The nanobody in this study covers a loop-rich, largely acidic surface of an inorganic diphosphatase from an unclassified Bacteroidota bacterium. Aspartates and glutamates dot the patch, interspersed with aromatic rings and prolines. All structures here are computed, and so is every verdict on whether a change strengthens, weakens or maintains binding; nothing is measured.

Target sequence: MAAFSLLVLADVAADHFPWTRWERLIEVRGVEIDRAAGMAHPDFPEIIYPLDYGFVPGTCARADDEPVDCFCGSCGALGLVGLIATCDHRREQRELNLLYGTTPAEAYCAHGFLGFAPRLLESALALRQPMPALWQQARAAQ

Starting nanobody: EVQLVESGGGLVQAGGSLRLSCVASGITFSGRRNAWYRQPPGNERDWVATITDKGTYYADSVKGRFTVSRDNAKNTLYLQMNSLEPEDTATYYCWDKEGDIWGQGTLVTVSS

Structure prediction before any mutation:
């Protein structure tokens, strides 16, 4: 796993990741969806996007990279619930995928989806709150 | 086989303009997320601009000077670079996010 992905995961484990700042950025700037849920991957038609997927305009995970990616789930009231840190097999590119409004099942699907990536990405799911708490929050919001 | 081929690089004086092109084969740009990156001599690649069907997005350092566009009839991605500065000197690459495909790059040198 790339050094950037390890640093992000370590920050989450130490409760140092700036969840509230990213949540505000998503809410102020919106997410530009460029793959709607149910759309096929353009190069691999059997691979179906499980959630709306796009990016947060005007943001960077690193100074030299494009805006940060985001999956949008069905329950906006949950806010920013987690992230998926990825590292491609060549170890040249490290990506951060935010999880906004995603139920536990949707977070599971997004994590699994990234594991099928044609580039054989390594990915790790990190949650803002422990999974039992996310389940409780998701049930309360329904 | 999928290929992205950049062209249009060269030597230009500060304040000048240059238009880069990236021709795709094996994929169609329409419906994809595409970007331009640049790698200054001795440095890492930096993001320059992104284009999707919904809009264009730019790094702060190039806003107002550079314009990214696509021509679907020619399957070509463009970067129009105006008001060039010596700091814009770099090898410029086009990129297709969905396929994770990079071009070979085209060198832009901006002299004072």
């Amino acid at each position: 796993m790339a050094a950037f992905s390890l640093l992000v995961l370590a920050d989450v484990a130490a409760d140092h990741f700036p969840w509230t700042r990213w949540e505000r950025l998503i809410e102020v700037r919106g997410v530009e969806i460029d793959r709607a849920a149910g759309m096929a991957h353009p190069d691999f038609p059997e691979i179906i996007y499980p959630l709306d997927y796009g990016f947060v305009p005007g943001t960077c995970a690193r100074a030299d990279d494009e805006p940060v990616d985001c999956f949008c789930g069905s329950c906006g009231a949950l806010g920013l619930v987690g992230l998926i840190a990825t590292c491609d097999h060549r170890r040249e590119q490290r990506e951060l995928n935010l999880l906004y409004g995603t139920t536990p099942a949707e977070a599971y699907c997004a994590h699994g989806f990234l594991g099928f990536a044609p580039r054989l990405l390594e990915s790790a799911l990190a949650l803002r709150q422990p999974m039992p708490a996310l389940w409780q929050q998701a049930r309360a919001a329904q | 086989e999928v290929q992205l081929v950049e062209s249009g690089g060269g030597l230009v004086q500060a304040g000048g303009s240059l238009r880069l092109s990236c021709v795709a084969s094996g994929i169609t740009f329409s419906g994809r997320r595409n970007a331009w990156y640049r790698q200054p001599p001795g440095n890492e690649r930096d993001w320059v601009a992104t284009i999707t069907d919904k809009g264009t997005y730019y790094a702060d350092s190039v806003k107002g000077r550079f314009t990214v566009s696509r021509d679907n009839a020619k399957n070509t991605l463009y970067l129009q670079m105006n008001s060039l500065e010596p700091e814009d000197t770099a090898t410029y690459y086009c990129w297709d996010k969905e396929g994770d495909i990079w071009g070979q790059g085209t060198l832009v040198t901006v002299s004072s």

Numbering runs sequentially along each chain, without an antibody scheme. Each candidate makes replacements in the reference, the best nanobody so far, and is compared with it.

## Candidate 1

What does p.Lys54His do in CDR2?

Prediction: the replacement is neutral, and the starting design remains the reference. Lys54 rests against target Glu32 and hydrogen-bonds to the backbone of Ile33, whereas histidine only grazes them. Elsewhere, binder Asp100 gains a salt bridge with target Arg91. The lysine's contacts appear dispensable.

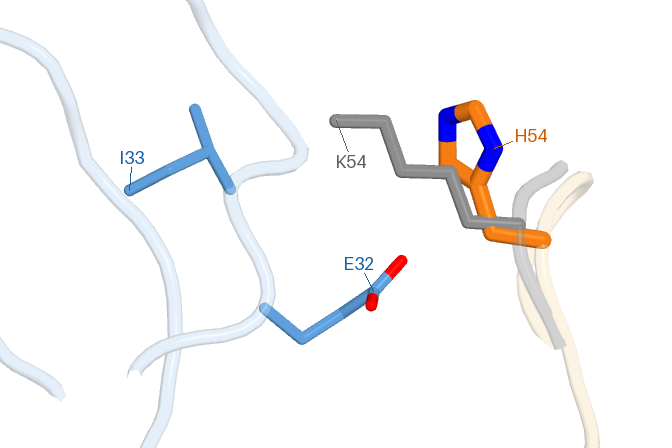
p.Lys54His beside target Glu32 and Ile33, with the old side chain in gray, the new one in orange and target residues in blue. In every panel, a dashed line is a polar contact in that particular model; a bond that most other predictions lack is treated as absent in the text.

## Candidate 2

How does p.Lys97His fare in CDR3?

Prediction: it scores far below the reference. Lys97 lies against target Tyr53 and forms salt bridges with Glu66, Asp69 and Glu95. With histidine, no reliable binding pose emerges. Shorter and mostly uncharged, it is probably a poor partner for this acidic cluster.

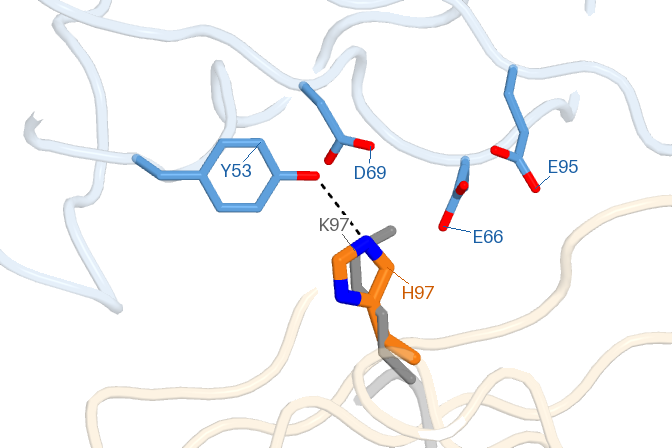
p.Lys97His with target Tyr53, Glu66, Asp69 and Glu95.

## Candidate 3

What follows from p.Tyr57Gly in CDR2?

Prediction: affinity is expected to decrease sharply. Tyr57 packs against target Phe55 and Pro57, ring-shaped side chains that suit an aromatic neighbour. Glycine leaves nothing to cover them and makes the backbone more flexible, either of which could explain why the nanobody's placement becomes uncertain.

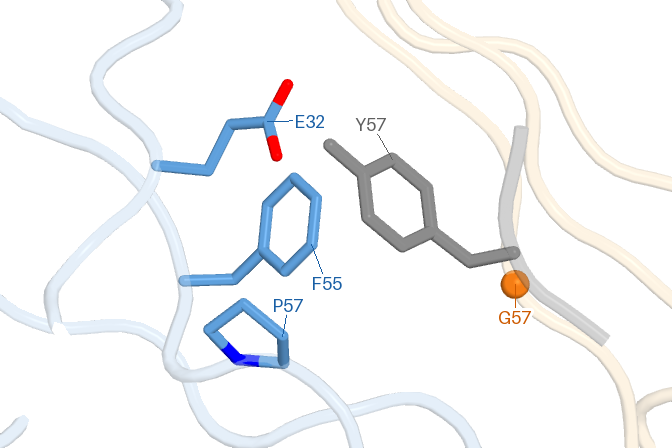
p.Tyr57Gly with target Glu32, Phe55 and Pro57.

## Candidate 4

What is the effect of p.Lys97Gln in CDR3?

Prediction: it is strongly deleterious, with no convincing complex. Glutamine is flexible and can donate hydrogen bonds, but cannot reproduce lysine's salt bridges to the target's acids. Together with the histidine result, this suggests that polarity alone is insufficient here.

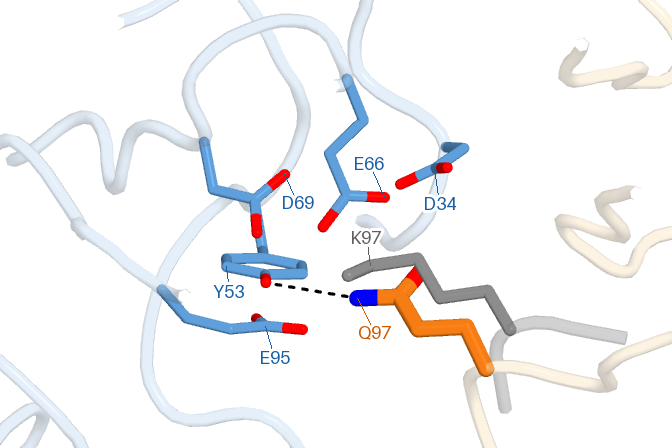
p.Lys97Gln with target Asp34, Tyr53, Glu66, Asp69 and Glu95.

## Candidate 5

How does p.Gly99Arg in CDR3 compare?

Prediction: it scores above the starting design and becomes the reference. Glycine hardly reaches target Asp43; arginine forms a salt bridge with it and packs against both Asp43 and Phe44. These additions seem to outweigh losses elsewhere: binder Arg33's salt bridge to target Glu66, and binder Trp47's backbone hydrogen bond to target Asp64.

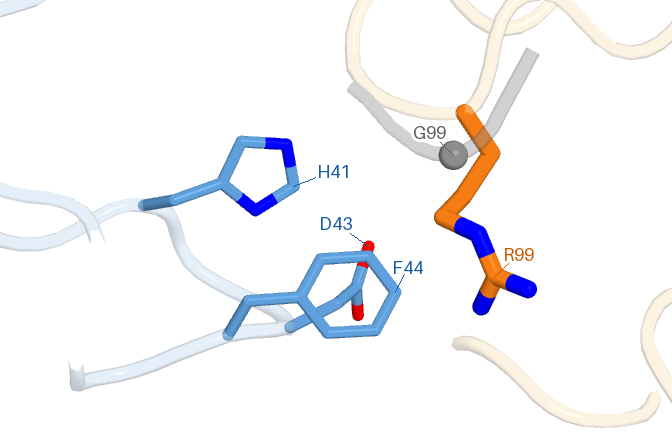
p.Gly99Arg with target His41, Asp43 and Phe44.

## Candidate 6

What happens with p.Tyr57Asp + p.Lys97Tyr, spanning CDR2 and CDR3?

Prediction: the pair falls far below the reference and yields no trustworthy pose. In the reference, Tyr57 covers target Phe55 and Pro57 and hydrogen-bonds to Glu32, which an aspartate might repel. Lys97 hydrogen-bonds to target Tyr53 and pairs with Asp69 and Glu95, whose charge tyrosine cannot balance. Either replacement could be responsible.

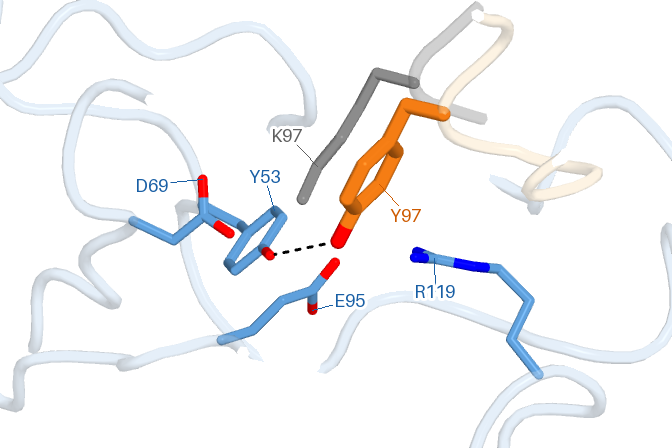
p.Lys97Tyr, one of the paired replacements, with target Tyr53, Asp69, Glu95 and Arg119.

## Candidate 7

Where does p.Tyr57Ala in CDR2 land?

Prediction: well below the reference, without a dependable pose. Alanine avoids glycine's extra flexibility, yet its methyl group can neither hydrogen-bond to target Glu32 nor cover Phe55 and Pro57 as tyrosine does. The missing ring is therefore the likelier cause in both cases.

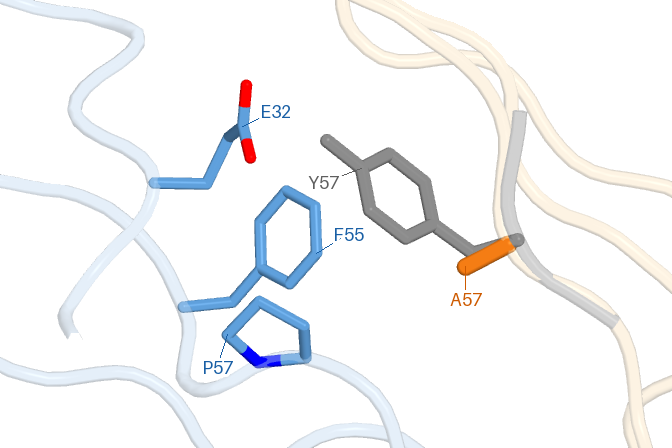
p.Tyr57Ala with target Glu32, Phe55 and Pro57.

## Candidate 8

What comes of p.Lys54Arg in CDR2?

Prediction: modelled affinity increases, and this candidate takes over as the reference. Arginine keeps lysine's hydrogen bond to the backbone of target Ile33 but gives up the packing against Glu32. The contacts do not explain the gain.

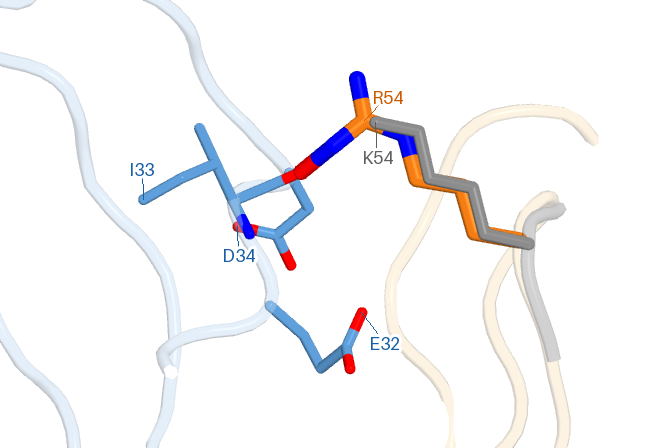
p.Lys54Arg with target Glu32, Ile33 and Asp34.

## Candidate 9

How does p.Arg33Pro play out in CDR1?

Prediction: it is highly deleterious. Arg33 forms salt bridges with target Asp34 and Asp69 while leaning on Phe55. Proline has neither its charge nor its reach and may also distort the loop. No well-defined complex results.

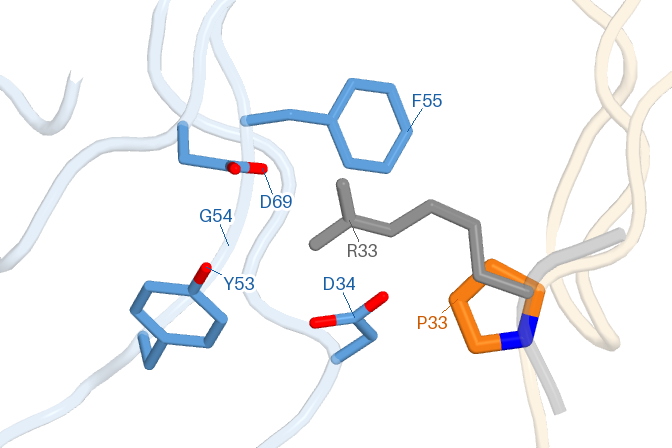
p.Arg33Pro laid onto the reference's pose, with target Asp34, Tyr53, Gly54, Phe55 and Asp69.

## Candidate 10

What does p.Tyr57Trp + p.Glu98Trp do across CDR2 and CDR3?

Prediction: the pair is beneficial and is carried forward as the reference. Trp57 packs against target Glu32, Phe55 and Pro57 as tyrosine did, without the hydrogen bond to Glu32. Glu98 pairs with target Arg35 but sits near the like-charged Asp34. Trp98 trades that mixed arrangement for broader packing across Asp34, Arg35, His41, Pro42 and Tyr53, keeping the backbone hydrogen bond to His41.

Elsewhere, binder Gly31 loses its hydrogen bond to target Arg35, binder Arg99 loses its salt bridge, and binder Asp96 lies close to target Asp43. More buried surface plausibly compensates, though neither tryptophan can be credited alone.

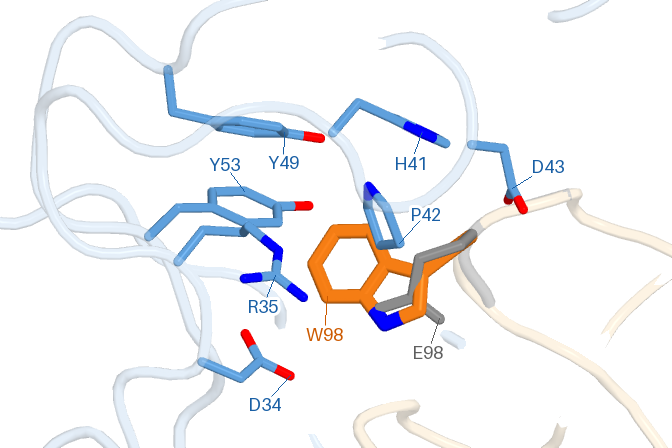
p.Glu98Trp, one of the paired replacements, with target Asp34, Arg35, His41, Pro42 and Tyr53.

## Candidate 11

How does the nanobody respond to p.Asp100Trp in CDR3?

Prediction: it scores level with the reference, which stays. Asp100 has a salt bridge and a backbone hydrogen bond with target Arg91, but is close to the acidic Asp88 and Glu95. Tryptophan packs against Gln93 and Glu95 instead, while binder Arg54 gains a salt bridge to target Glu32. Gains and losses may cancel.

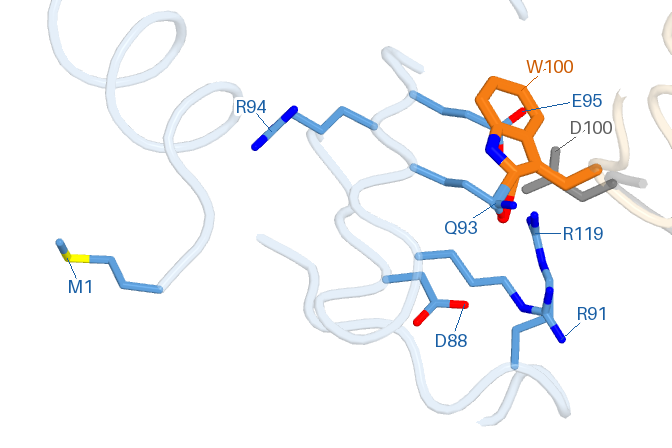
p.Asp100Trp with target Asp88, Arg91, Gln93 and Glu95.

## Candidate 12

What about p.Asp100Glu in CDR3?

Prediction: computed affinity is essentially unchanged, so the aspartate stays. The longer glutamate loses the contacts with target Arg91 and remains near Asp88; binder Arg54 again pairs with target Glu32. The Arg91 salt bridge does not look essential.

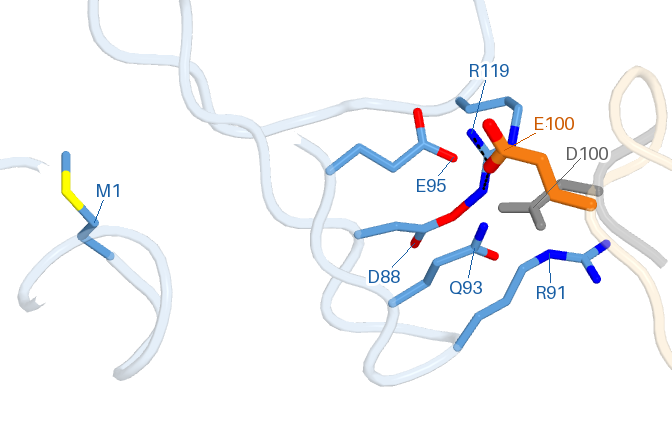
p.Asp100Glu with target Asp88, Arg91 and Glu95.

## Candidate 13

What is the outcome of p.Trp57Tyr + p.Arg99Asn, in CDR2 and CDR3?

Prediction: expected affinity decreases steeply, and the pose is unresolved. Tyrosine offers target Glu32, Phe55 and Pro57 a smaller ring than tryptophan, while asparagine lacks the length and charge that Arg99 brings to Asp43 and Phe44. Earlier references accommodate Tyr57, but never alongside Trp98, so the blame cannot be assigned.

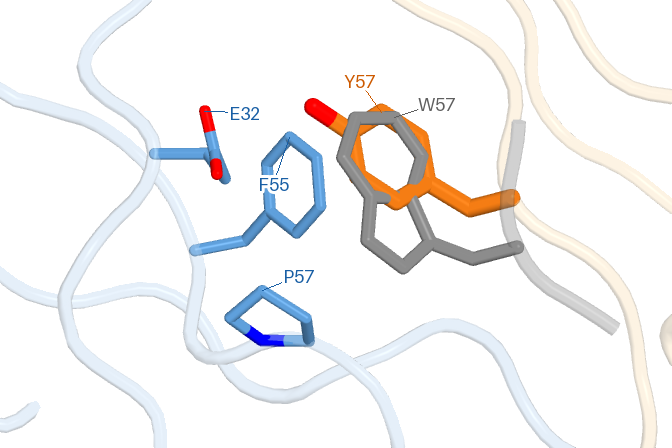
p.Trp57Tyr, one of the paired replacements, with target Glu32, Phe55 and Pro57.

## Candidate 14

How does p.Arg54Met + p.Tyr58Arg fare in CDR2?

Prediction: the combination is neutral and is not adopted. In the current reference, Arg54 only brushes target Glu32 and Ile33, and methionine makes no lasting contact. Neither does tyrosine or arginine at position 58. Binder Arg99 picks up a backbone hydrogen bond with target Arg119. Both replaced positions seem peripheral in this pose.

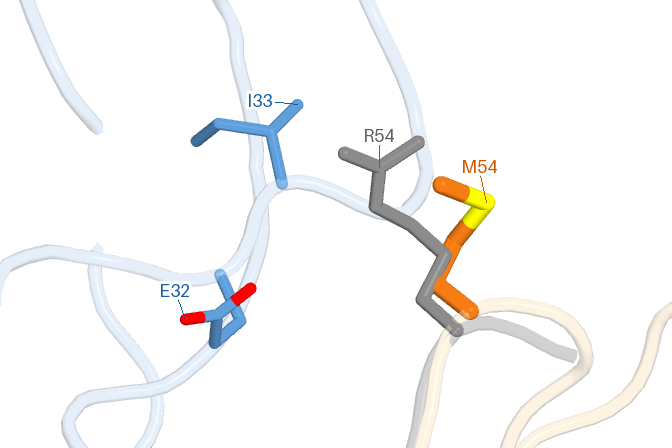
p.Arg54Met, one of the paired replacements, with target Glu32 and Ile33.

## Candidate 15

What does p.Arg99Lys do in CDR3?

Prediction: it scores about the same, and arginine is retained. Lysine still packs against target Asp43 but no longer against Phe44. In the framework, binder Ala59, Asp60 and Ser61 gain contacts with target Asp64, while binder Trp47 loses contact with target Asp65. A long, positive side chain near Asp43 may be enough.

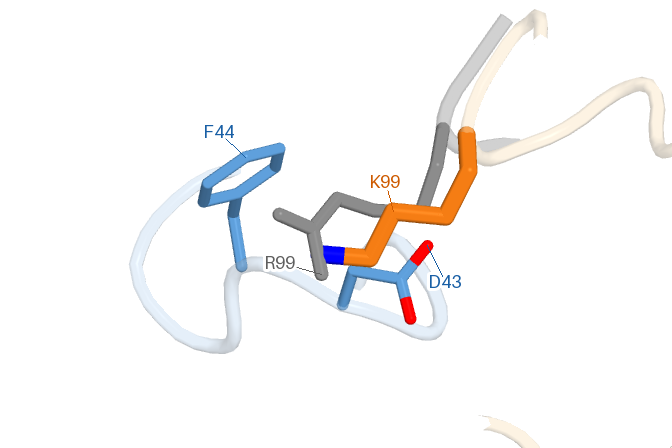
p.Arg99Lys with target Asp43 and Phe44.

## Candidate 16

What follows from p.Thr52Asn + p.Arg99Trp, in CDR2 and CDR3?

Prediction: this pair is markedly deleterious. Thr52 packs against target Phe55, whereas asparagine only skims Glu32, Asp34 and Phe55. Trp99 touches target Asp43 and Phe44 as arginine does, but without its charge. Binder Trp98 also loses its packing against target His41, although binder Gly31 and Arg54 gain polar contacts. Looser packing or the lost charge could each account for the drop.

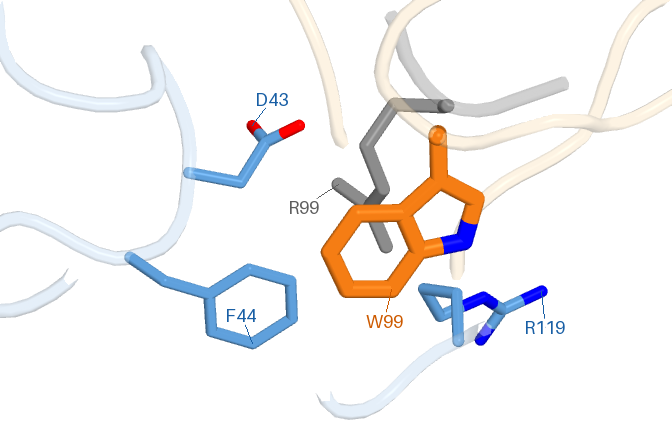
p.Arg99Trp, one of the paired replacements, with target Asp43, Phe44 and Arg119.

## Candidate 17

How does p.Arg33Tyr in CDR1 compare?

Prediction: it scores far below the reference, with no credible pose. Tyrosine could in principle pack against target Phe55, but cannot replace arginine's salt bridges with Asp34 and Asp69. Since proline fares similarly, the lost charge is a likely common cause.

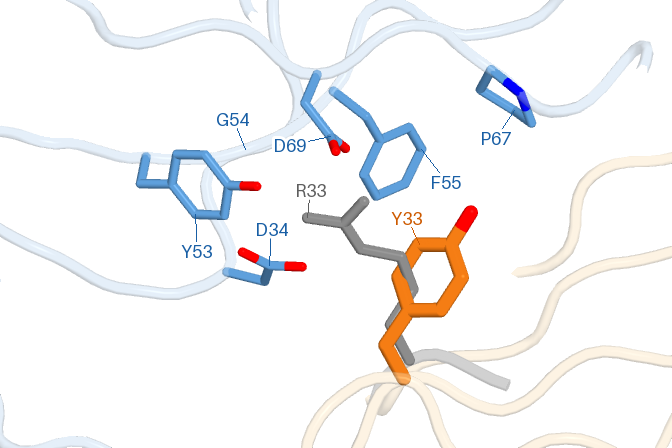
p.Arg33Tyr with target Asp34, Phe55 and Asp69.

## The resulting design

The best design overall is candidate 10, which carries p.Lys54Arg + p.Tyr57Trp + p.Glu98Trp + p.Gly99Arg. It scores far above the starting nanobody, and its interface is predicted with confidence.

Its sequence: EVQLVESGGGLVQAGGSLRLSCVASGITFSGRRNAWYRQPPGNERDWVATITDRGTWYADSVKGRFTVSRDNAKNTLYLQMNSLEPEDTATYYCWDKWRDIWGQGTLVTVSS

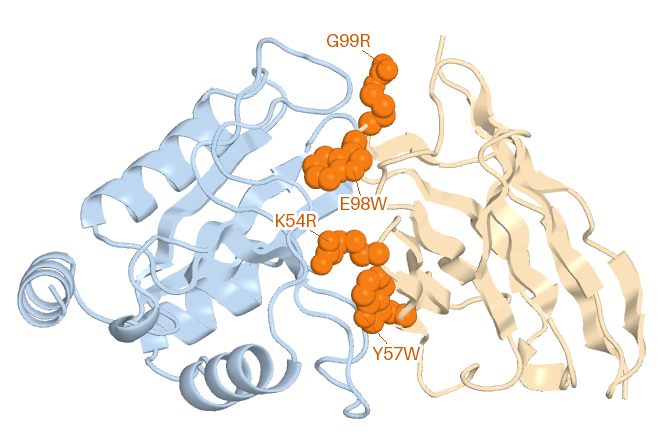
The whole final complex, with the target in pale blue, the binder in pale orange and side chains that differ from the start as orange spheres.

## What this target wants

The predictions favor positive charge aimed at the target's acids: binder Arg33 at Asp34 and Asp69, and binder Lys97 at Asp69 and Glu95. At binder position 99, they favor arginine or lysine beside target Asp43.

They also favor a large aromatic at binder position 57, over target Phe55 and Pro57. The best design has tryptophan there and at position 98, against target His41, Pro42 and Tyr53, a benefit seen only as a pair. Binder positions 54, 58 and 100 look more tolerant, with arginine preferred over lysine at 54.

Avoid uncharged side chains at 33 and 97, and small ones at 57. Asparagine at 52 and asparagine or tryptophan at 99 also warrant caution, though each appears only alongside another replacement.